Designing a minibinder for 7,8-dihydroneopterin aldolase from Glycine subgen. Soja

Target sequence: MESEALIWGDKLTQRGLSFFGFHGALPEERNLGQKFLVDVDAWMDLKAAGKSDHLSDTVSCTDIYAIAKEILEGSPHILVESVAQKIAVTTLTNHNQISAVRVKVKKPHVAVRGPVDYLGVEIFRRRSDLSE

Starting binder sequence: GLSAEEKDKEFKNFQKNMFEVLEEGGYFGNPSFVKVLSDLMERMKKKFKNGEDFDDIDEDMDFDFDDDVSEDEEESYKKALRFVIRSFKRTFRR

Computed backbone of the complex, before any changes:
């Protein structure tokens, strides 16, 4: 049961964030743009905020949203891996209370022949991953 | 007129709006539609950014879809493309 507790440690969650962007390697993706769906989980201790009810004891979901928005609506990336990486690194860099992040980036409208709901990536980064 | 960056921003807003209107129809899941729309958007973008007239962009244009697109799909795709053309002309004729 300790392993389940470690897997399910305190975290901030944001799911289904939607942005329009021009990321992609295909000419059609860069020419037309498309919707991207983003999830961000950020692991941090939430006990203090839960007791105090003070914003200063947590990381605002608005701050994490703004990071994703700036990257998704900013300069185009070739790879969704690069998009996900930049969100993860920026979140960890800006908020030292966050020990790890999970970032999922989906392209739900990919024009691929065949029955595909979406293509995307999901990455996990610890604070230790910031060191080169 | 508008700077190159302002034109680029205005056209990107148009692209976003067209995507939002068309996405519920499932059009972007078909590669033939996506290719035809991409070619159309590139032509429209060039004309807008270059200050050219739009007379040769016409709802009666022939669209070249892949052979495996059904007649019903083709008719649906043509309606979507005509809507995009009408929207383009309404948006940028002012």
């Amino acid at each position: 049961m300790e392993s389940e507790a470690l897997i399910w440690g305190d975290k901030l969650t944001q799911r289904g964030l939607s942005f329009f962007g021009f990321h992609g390697a295909l000419p059609e993706e860069r020419n037309l743009g498309q919707k991207f769906l983003v999830d961000v989980d950020a692991w941090m201790d939430l006990k203090a905020a839960g007791k105090s009810d003070h914003l200063s004891d947590t990381v605002s979901c608005t701050d994490i949203y703004a990071i994703a928005k700036e990257i998704l609506e900013g300069s185009p990336h070739i790879l969704v891996e690069s998009v996900a990486q930049k969100i993860a690194v920026t979140t960890l860099t800006n908020h030292n209370q966050i020990s790890a992040v999970r970032v999922k980036v989906k392209k739900p409208h990919v024009a691929v022949r065949g029955p595909v709901d979406y293509l995307g990536v999901e990455i996990f980064r610890r604070r230790s991953d910031l060191s080169e | 007129g508008l700077s190159a960056e302002e034109k680029d921003k205005e056209f990107k807003n148009f692209q976003k709006n067209m995507f939002e209107v068309l996405e519920e129809g499932g059009y972007f899941g078909n590669p033939s539609f996506v290719k035809v729309l991409s070619d159309l958007m590139e032509r429209m973008k060039k004309k807008f950014k270059n200050g050219e007239d739009f007379d040769d962009i016409d709802e009666d244009m022939d669209f070249d879809f892949d052979d495996d697109v059904s007649e019903d799909e083709e008719e649906s795709y043509k309606k979507a493309l005509r809507f995009v053309i009408r929207s383009f002309k309404r948006t940028f004729r002012r």

Every structure and binding effect described here is a computed prediction, not a measurement.

Would the p.Gln15Met variant be expected to bind less well than the starting design, our first parent? Yes, weaker binding is predicted. Gln15, in the binder's first helix, rests against the target's Phe22 and hydrogen-bonds to the backbone of its Asn31. Methionine keeps the Phe22 contact but has no amide to make that bond, which probably explains the loss. A new hydrogen bond from binder Glu42 to Asn31 does not compensate, and the parent stays.

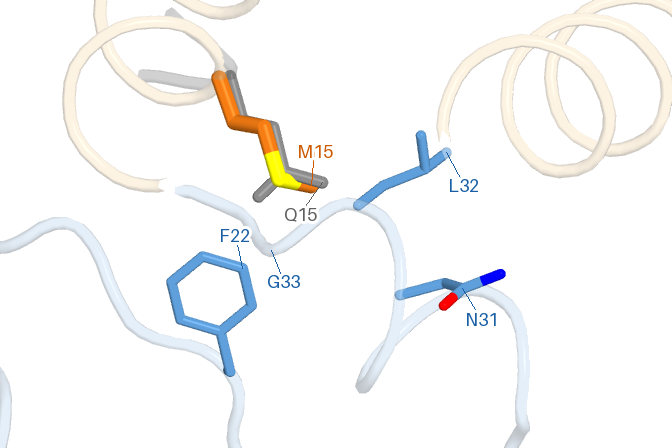
The p.Gln15Met swap near target Phe22, Asn31, Leu32 and Gly33, with the old side chain gray, the new one orange and target residues blue. These views use one predicted model apiece and draw its polar contacts as dashes; some don't hold up in repeat predictions, and the text doesn't count them.

Does predicted binding get worse or better with p.Ser38Asn? Worse, most likely. Ser38, in the second helix, fits against target Glu28 and Leu32 and hydrogen-bonds to Asn31. Asparagine is polar too, but bulkier, and may not fit so close to the target's helix. The variant has no reliable placement on the target, so crowding remains an inference. Serine stays.

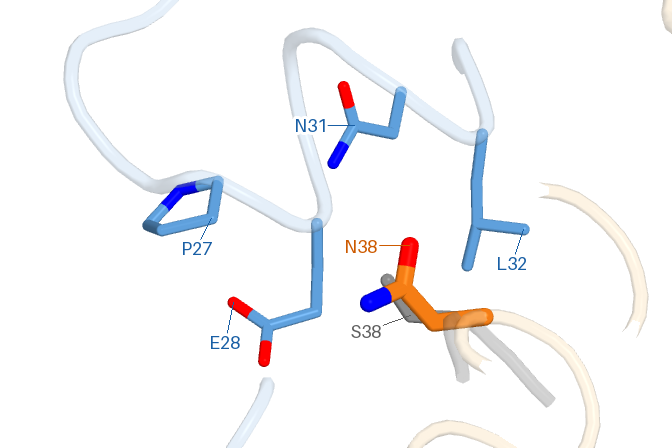
The p.Ser38Asn swap near target Pro27, Glu28, Asn31 and Leu32.

What would you expect from p.Gln15Met + p.Pro31Met + p.Leu37Asp? Much weaker binding is expected. In the parent's second helix, Pro31 lies against target Val112 and Arg113, and Leu37 against target Leu32. Aspartate would put a charge beside that leucine, while methionine at 15 again removes the amide. With no dependable model of the complex, we cannot divide the blame, and all these swaps are dropped.

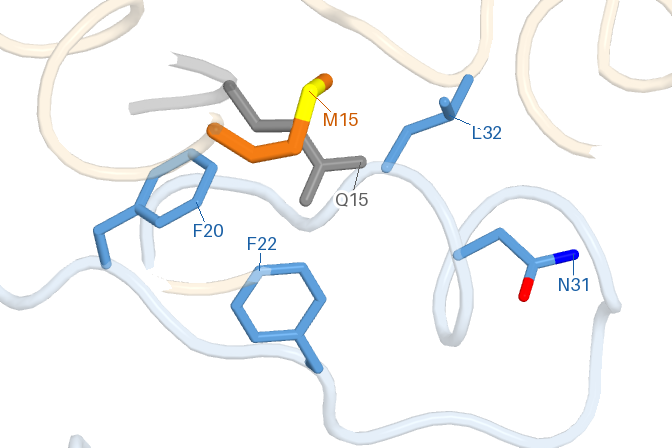
The p.Gln15Met swap near target Phe20, Phe22, Asn31 and Leu32.

How does p.Phe19Trp + p.Pro31Val + p.Leu37Ile look? Unremarkable, with predicted binding about unchanged. Phe19, in the first helix, nestles among target Phe20, Gln34, Lys35 and His109. Tryptophan trades His109 for Pro108 and adds a hydrogen bond to the backbone of target Gly33. Ile37 still meets target Leu32, but Val31 only grazes Ala111. The salt bridges from binder Glu23 to target Lys35 and binder Asp68 to target Arg113 disappear. Gains and losses may cancel, and the parent is kept.

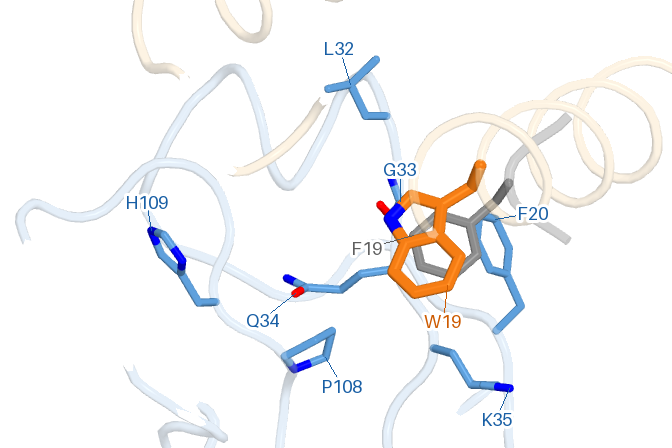
The p.Phe19Trp swap among target Phe20, Leu32, Gly33, Gln34, Lys35, Pro108 and His109.

Would weaker binding be expected from p.Lys16Tyr + p.Phe28Leu? No, comparable binding is predicted. At 16, in the first helix, tyrosine leans on target Phe20 as lysine did. In the following loop, Phe28 brushed target His109, Val110 and Ala111, and leucine brushes only Ala111. Binder Glu20 gains a salt bridge to target Lys35 while Asp68 loses its own. Neither swap is adopted.

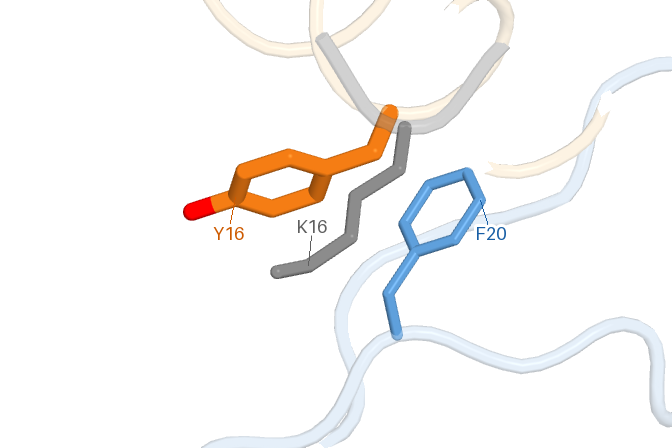
The p.Lys16Tyr swap beside target Phe20.

Can you tell me whether p.Glu23Ile + p.Glu42Tyr + p.Asp68Ser makes predicted binding worse or better? Most likely neither. Ile23, in the first helix, keeps contact with target His109 but cannot pair with Lys35. Ser68, in a loop, gives up the bridge to target Arg113. Tyr42, in the second helix, settles against target Asn31, which glutamate hardly reached, and binder Val34 leaves target Ala111. The salt bridges appear dispensable, perhaps because water competes for surface charges, although the tyrosine could be masking a cost. The parent stands.

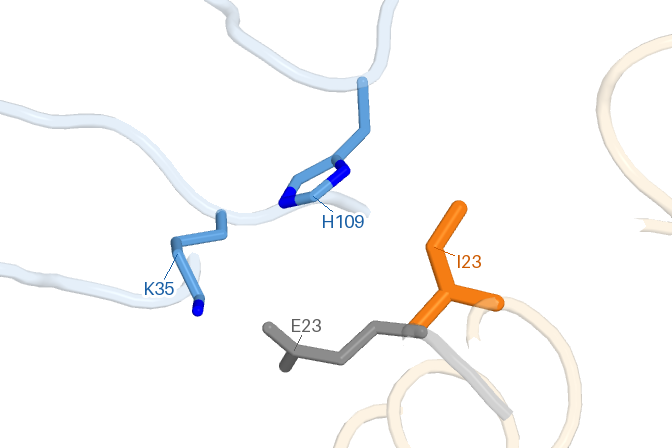
The p.Glu23Ile swap near target Lys35 and His109.

What would you expect if p.Phe19Leu were applied alone? Far weaker binding is predicted, with no convincing bound arrangement. Leucine is hydrophobic, but lacks the broad, flat ring that phenylalanine sets among target Phe20, Gln34, Lys35 and His109. Since the variant with tryptophan held its ground, this site seems to need aromatic shape. Phe19 is retained.

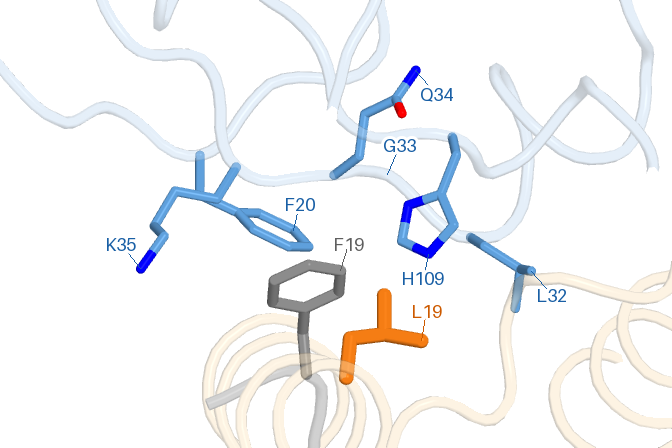
The p.Phe19Leu swap among target Phe20, Leu32, Gly33, Gln34, Lys35 and His109.

How does p.Glu10Lys look for binding? Unremarkable: little change is predicted. This first-helix position has no lasting contact with the target as either residue, which is presumably why reversing its charge matters so little. We keep the parent.

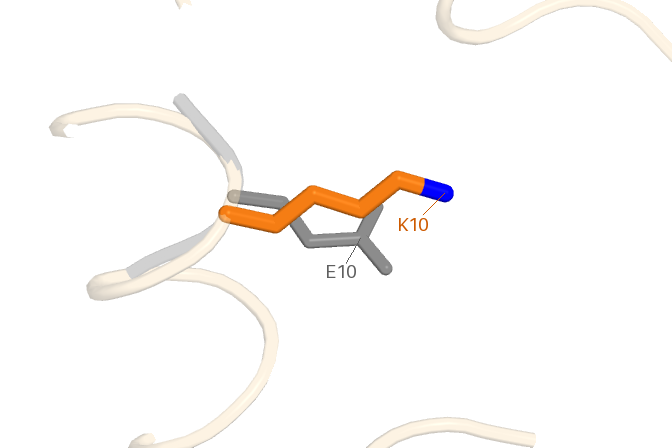
The p.Glu10Lys swap, with no target residue close enough to be drawn.

Would p.Phe19His + p.Glu42Ala be expected to bind less well than the parent? No; better binding is predicted. Histidine keeps an aromatic ring against target Phe20 and Gln34, and its ring nitrogen allows a hydrogen bond to the backbone of Gly33. It lets go of Lys35 and His109, and binder Glu23 loses its salt bridge. Ala42 only skims target Asn31, as glutamate did. The polar ring may help, as may removing a negative charge near target Glu28, but neither swap is tested alone. Both enter the new parent.

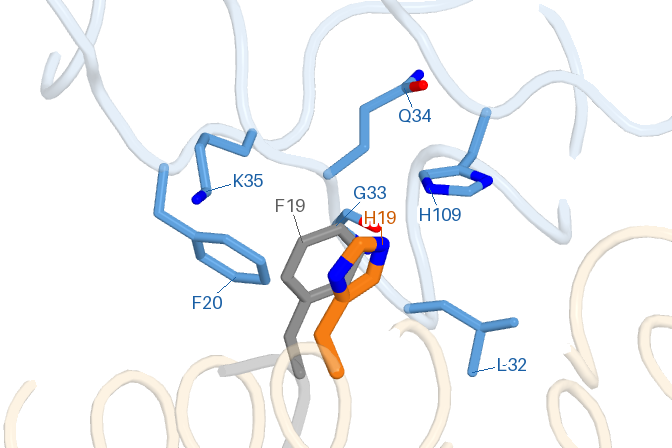
The p.Phe19His swap among target Phe20, Leu32, Gly33, Gln34, Lys35 and His109.

Does predicted binding get worse or better when this parent takes p.Gln15Asn? Worse, most likely. Asparagine offers the same amide on a shorter side chain, and still touches target Phe22 and hydrogen-bonds to the backbone of Asn31. The contacts do not explain the decline. Glutamine stays.

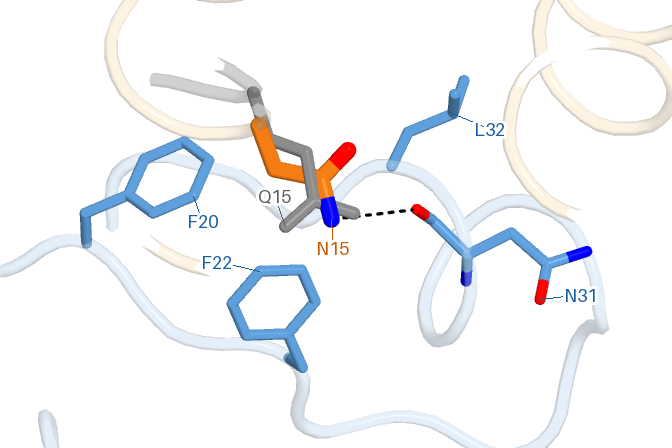
The p.Gln15Asn swap near target Phe20, Phe22, Asn31 and Leu32.

What would you expect from p.Glu23Val? Expect roughly unchanged binding. Glu23 now scarcely reaches target His109, whereas valine packs against it. Binder His19 also gains contact with His109, and binder Gln15 with target Phe20. The extra packing brings no clear predicted benefit, and the swap is set aside.

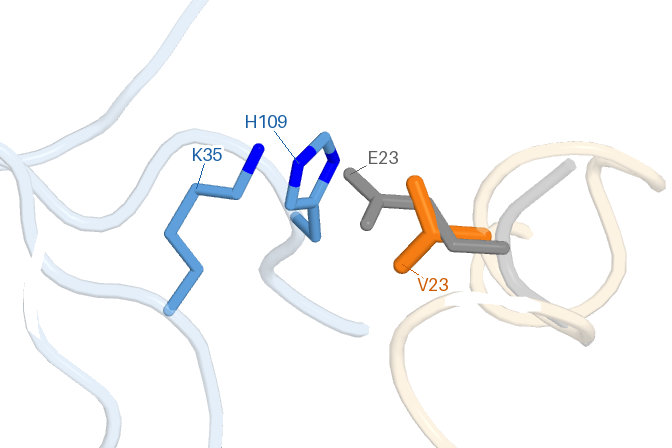
The p.Glu23Val swap near target Lys35 and His109.

How does p.Lys16Asn + p.Pro31Leu + p.Met41Phe look? Very poor; predicted binding deteriorates sharply. The parent has Lys16 on target Phe20, Pro31 on target Arg113 and the second helix's Met41 on target Leu32. Asparagine shortens the reach at 16, leucine removes proline's backbone constraint, and phenylalanine puts a rigid ring in place of a flexible chain. Any could be costly, and no trustworthy complex emerges to tell us which. None is kept.

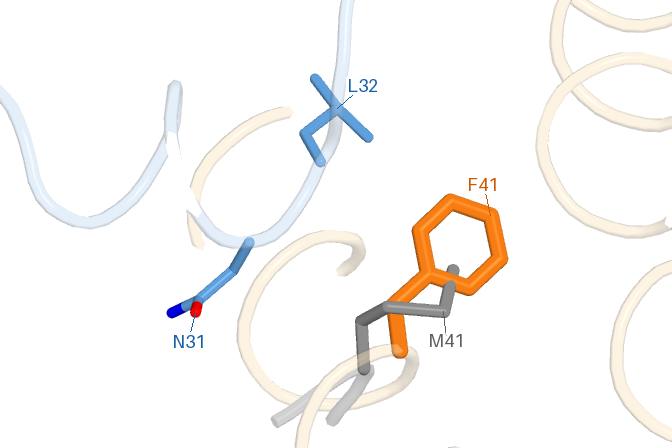
The p.Met41Phe swap near target Asn31 and Leu32.

Would weaker binding be expected with p.Gly29Lys? Yes, weaker binding is predicted. Gly29, in the loop between the first and second helices, has no steady contact with the target, while lysine reaches target His109. An added contact does not account for a loss. Perhaps this loop, with its present neighbours, benefits from glycine's flexibility. The parent is unchanged.

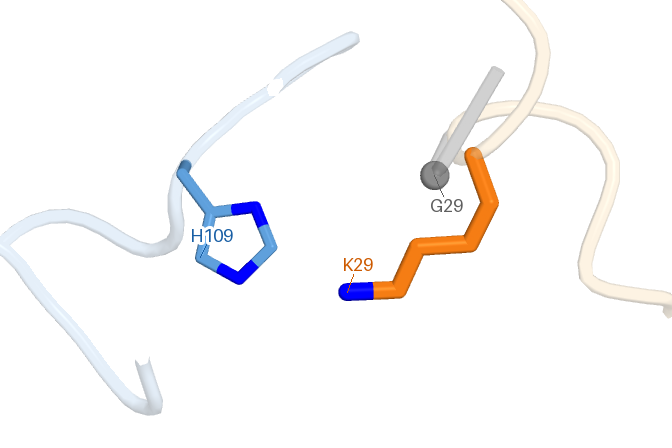
The p.Gly29Lys swap beside target His109.

Can you tell me which way predicted binding goes with p.Gln15Val + p.Ser38Lys + p.Met41Trp? Much worse, most likely. Valine cannot make the hydrogen bond from Gln15 to the target's backbone. Lysine and tryptophan add bulk where Ser38 and Met41 already sit against the target helix bearing Glu28, Asn31 and Leu32. Crowding is plausible, but the variant cannot be placed with confidence and no single swap can be blamed. It is discarded.

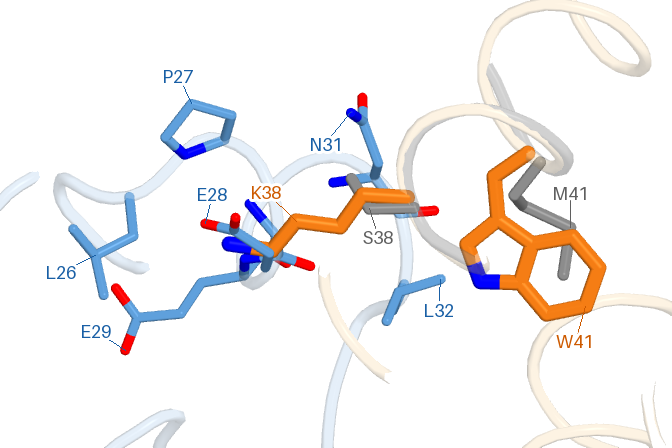
The p.Ser38Lys and p.Met41Trp swaps, laid onto the earlier design's pose, near target Leu26, Pro27, Glu28, Glu29, Asn31 and Leu32.

What would you expect from p.Gln15Met + p.Leu37Lys? Far weaker binding is expected, and again the bound position is uncertain. Methionine forfeits the hydrogen bond to target Asn31, and lysine brings a charge to where Leu37 covered target Leu32. Methionine alone cost less, though in an earlier parent, which suggests that the lysine adds harm. We carry neither forward.

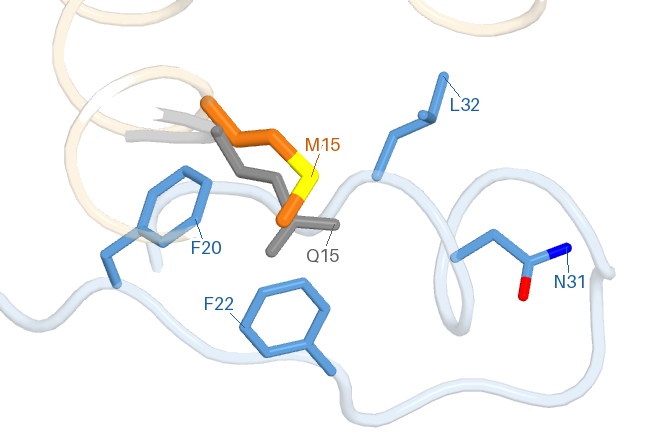
The p.Gln15Met swap near target Phe20, Phe22, Asn31 and Leu32.

How does p.Glu23Val + p.Phe28Leu + p.Gly29Lys look? Promising: predicted binding improves. Val23 packs against target His109, while Leu28 gives up phenylalanine's firmer contact there and lightly touches His109, Val110 and Ala111. Lys29 now forms a hydrogen bond between its own backbone and that of target Val112. Binder Gln15 gains target Phe20, and binder His19 gains target Lys35 and His109. On this same parent, valine alone was neutral and lysine alone unfavorable, so the benefit appears to depend on the combination. Perhaps the smaller residue at 28 lets the loop settle differently. This becomes the parent.

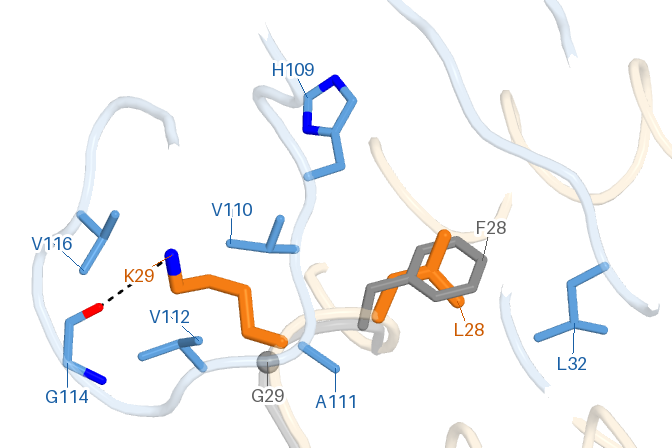
The p.Gly29Lys and p.Phe28Leu swaps near target Leu32, His109, Val110, Ala111, Val112, Gly114 and Val116.

Would p.Gln15Asn be expected to weaken the binding of this parent? No; here better binding is predicted. Like glutamine, asparagine lies against target Phe20 and Phe22 and hydrogen-bonds to the backbone of Asn31, but it also bonds to the backbone of Leu32. That bond was absent when the same swap fared worse. The changes at 23, 28 and 29 may have seated the helix so that the shorter amide fits better. The swap is kept.

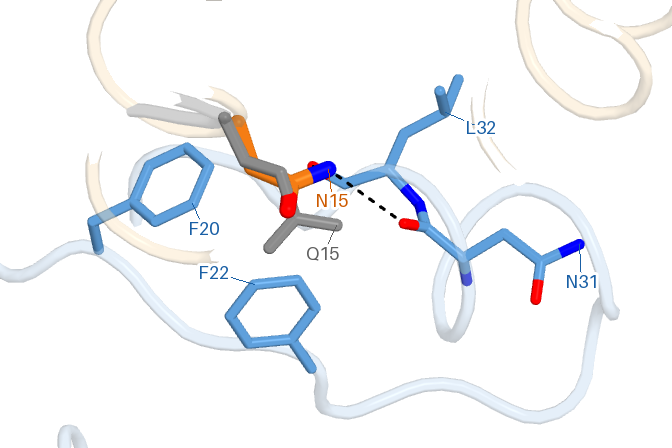
The p.Gln15Asn swap near target Phe20, Phe22, Asn31 and Leu32.

That variant is the best design of the run, with a confidently modelled interface and far better predicted binding than the start. It carries p.Gln15Asn + p.Phe19His + p.Glu23Val + p.Phe28Leu + p.Gly29Lys + p.Glu42Ala.

Final binder sequence: GLSAEEKDKEFKNFNKNMHEVLVEGGYLKNPSFVKVLSDLMARMKKKFKNGEDFDDIDEDMDFDFDDDVSEDEEESYKKALRFVIRSFKRTFRR

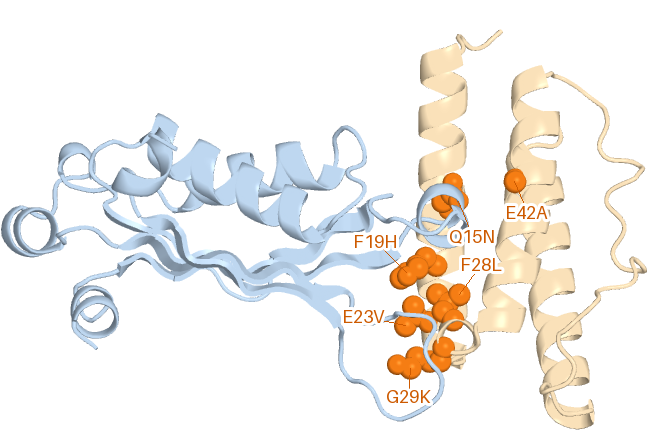
The final complex, with the target pale blue, the binder pale orange and side chains that differ from the start shown as orange spheres.

So what does this target want from a binder? On the first helix, the predictions favor an amide at 15 that reaches the target's backbone around Asn31 and Leu32, and an aromatic ring at 19, here histidine, among target Phe20, Gln34, Lys35 and His109. Binder Lys12 and Lys16 lie against target Phe22 and Phe20. Val23, Leu28 and Lys29 are favored as a set, with Lys29 bonding to the backbone of target Val112 and Val116, and only in their company does asparagine outdo glutamine at 15.

On the second helix, the predictions favor a small polar serine at 38 and hydrophobic Leu37 and Met41 around target Leu32, with Pro31 and Val34 resting on target Ala111. Binder Asp68 and Glu73 form salt bridges to target Arg113, although the Asp68 bridge could be lost with little predicted effect.

The predictions argue against methionine at 15, leucine at 19, a larger residue at 38 and lysine at 29 on its own. A charge at 37 or a bulky ring at 41 also looks risky, though these appear only alongside other swaps. An extra contact is no guarantee of better predicted binding, and a swap that disappoints in one parent may suit another.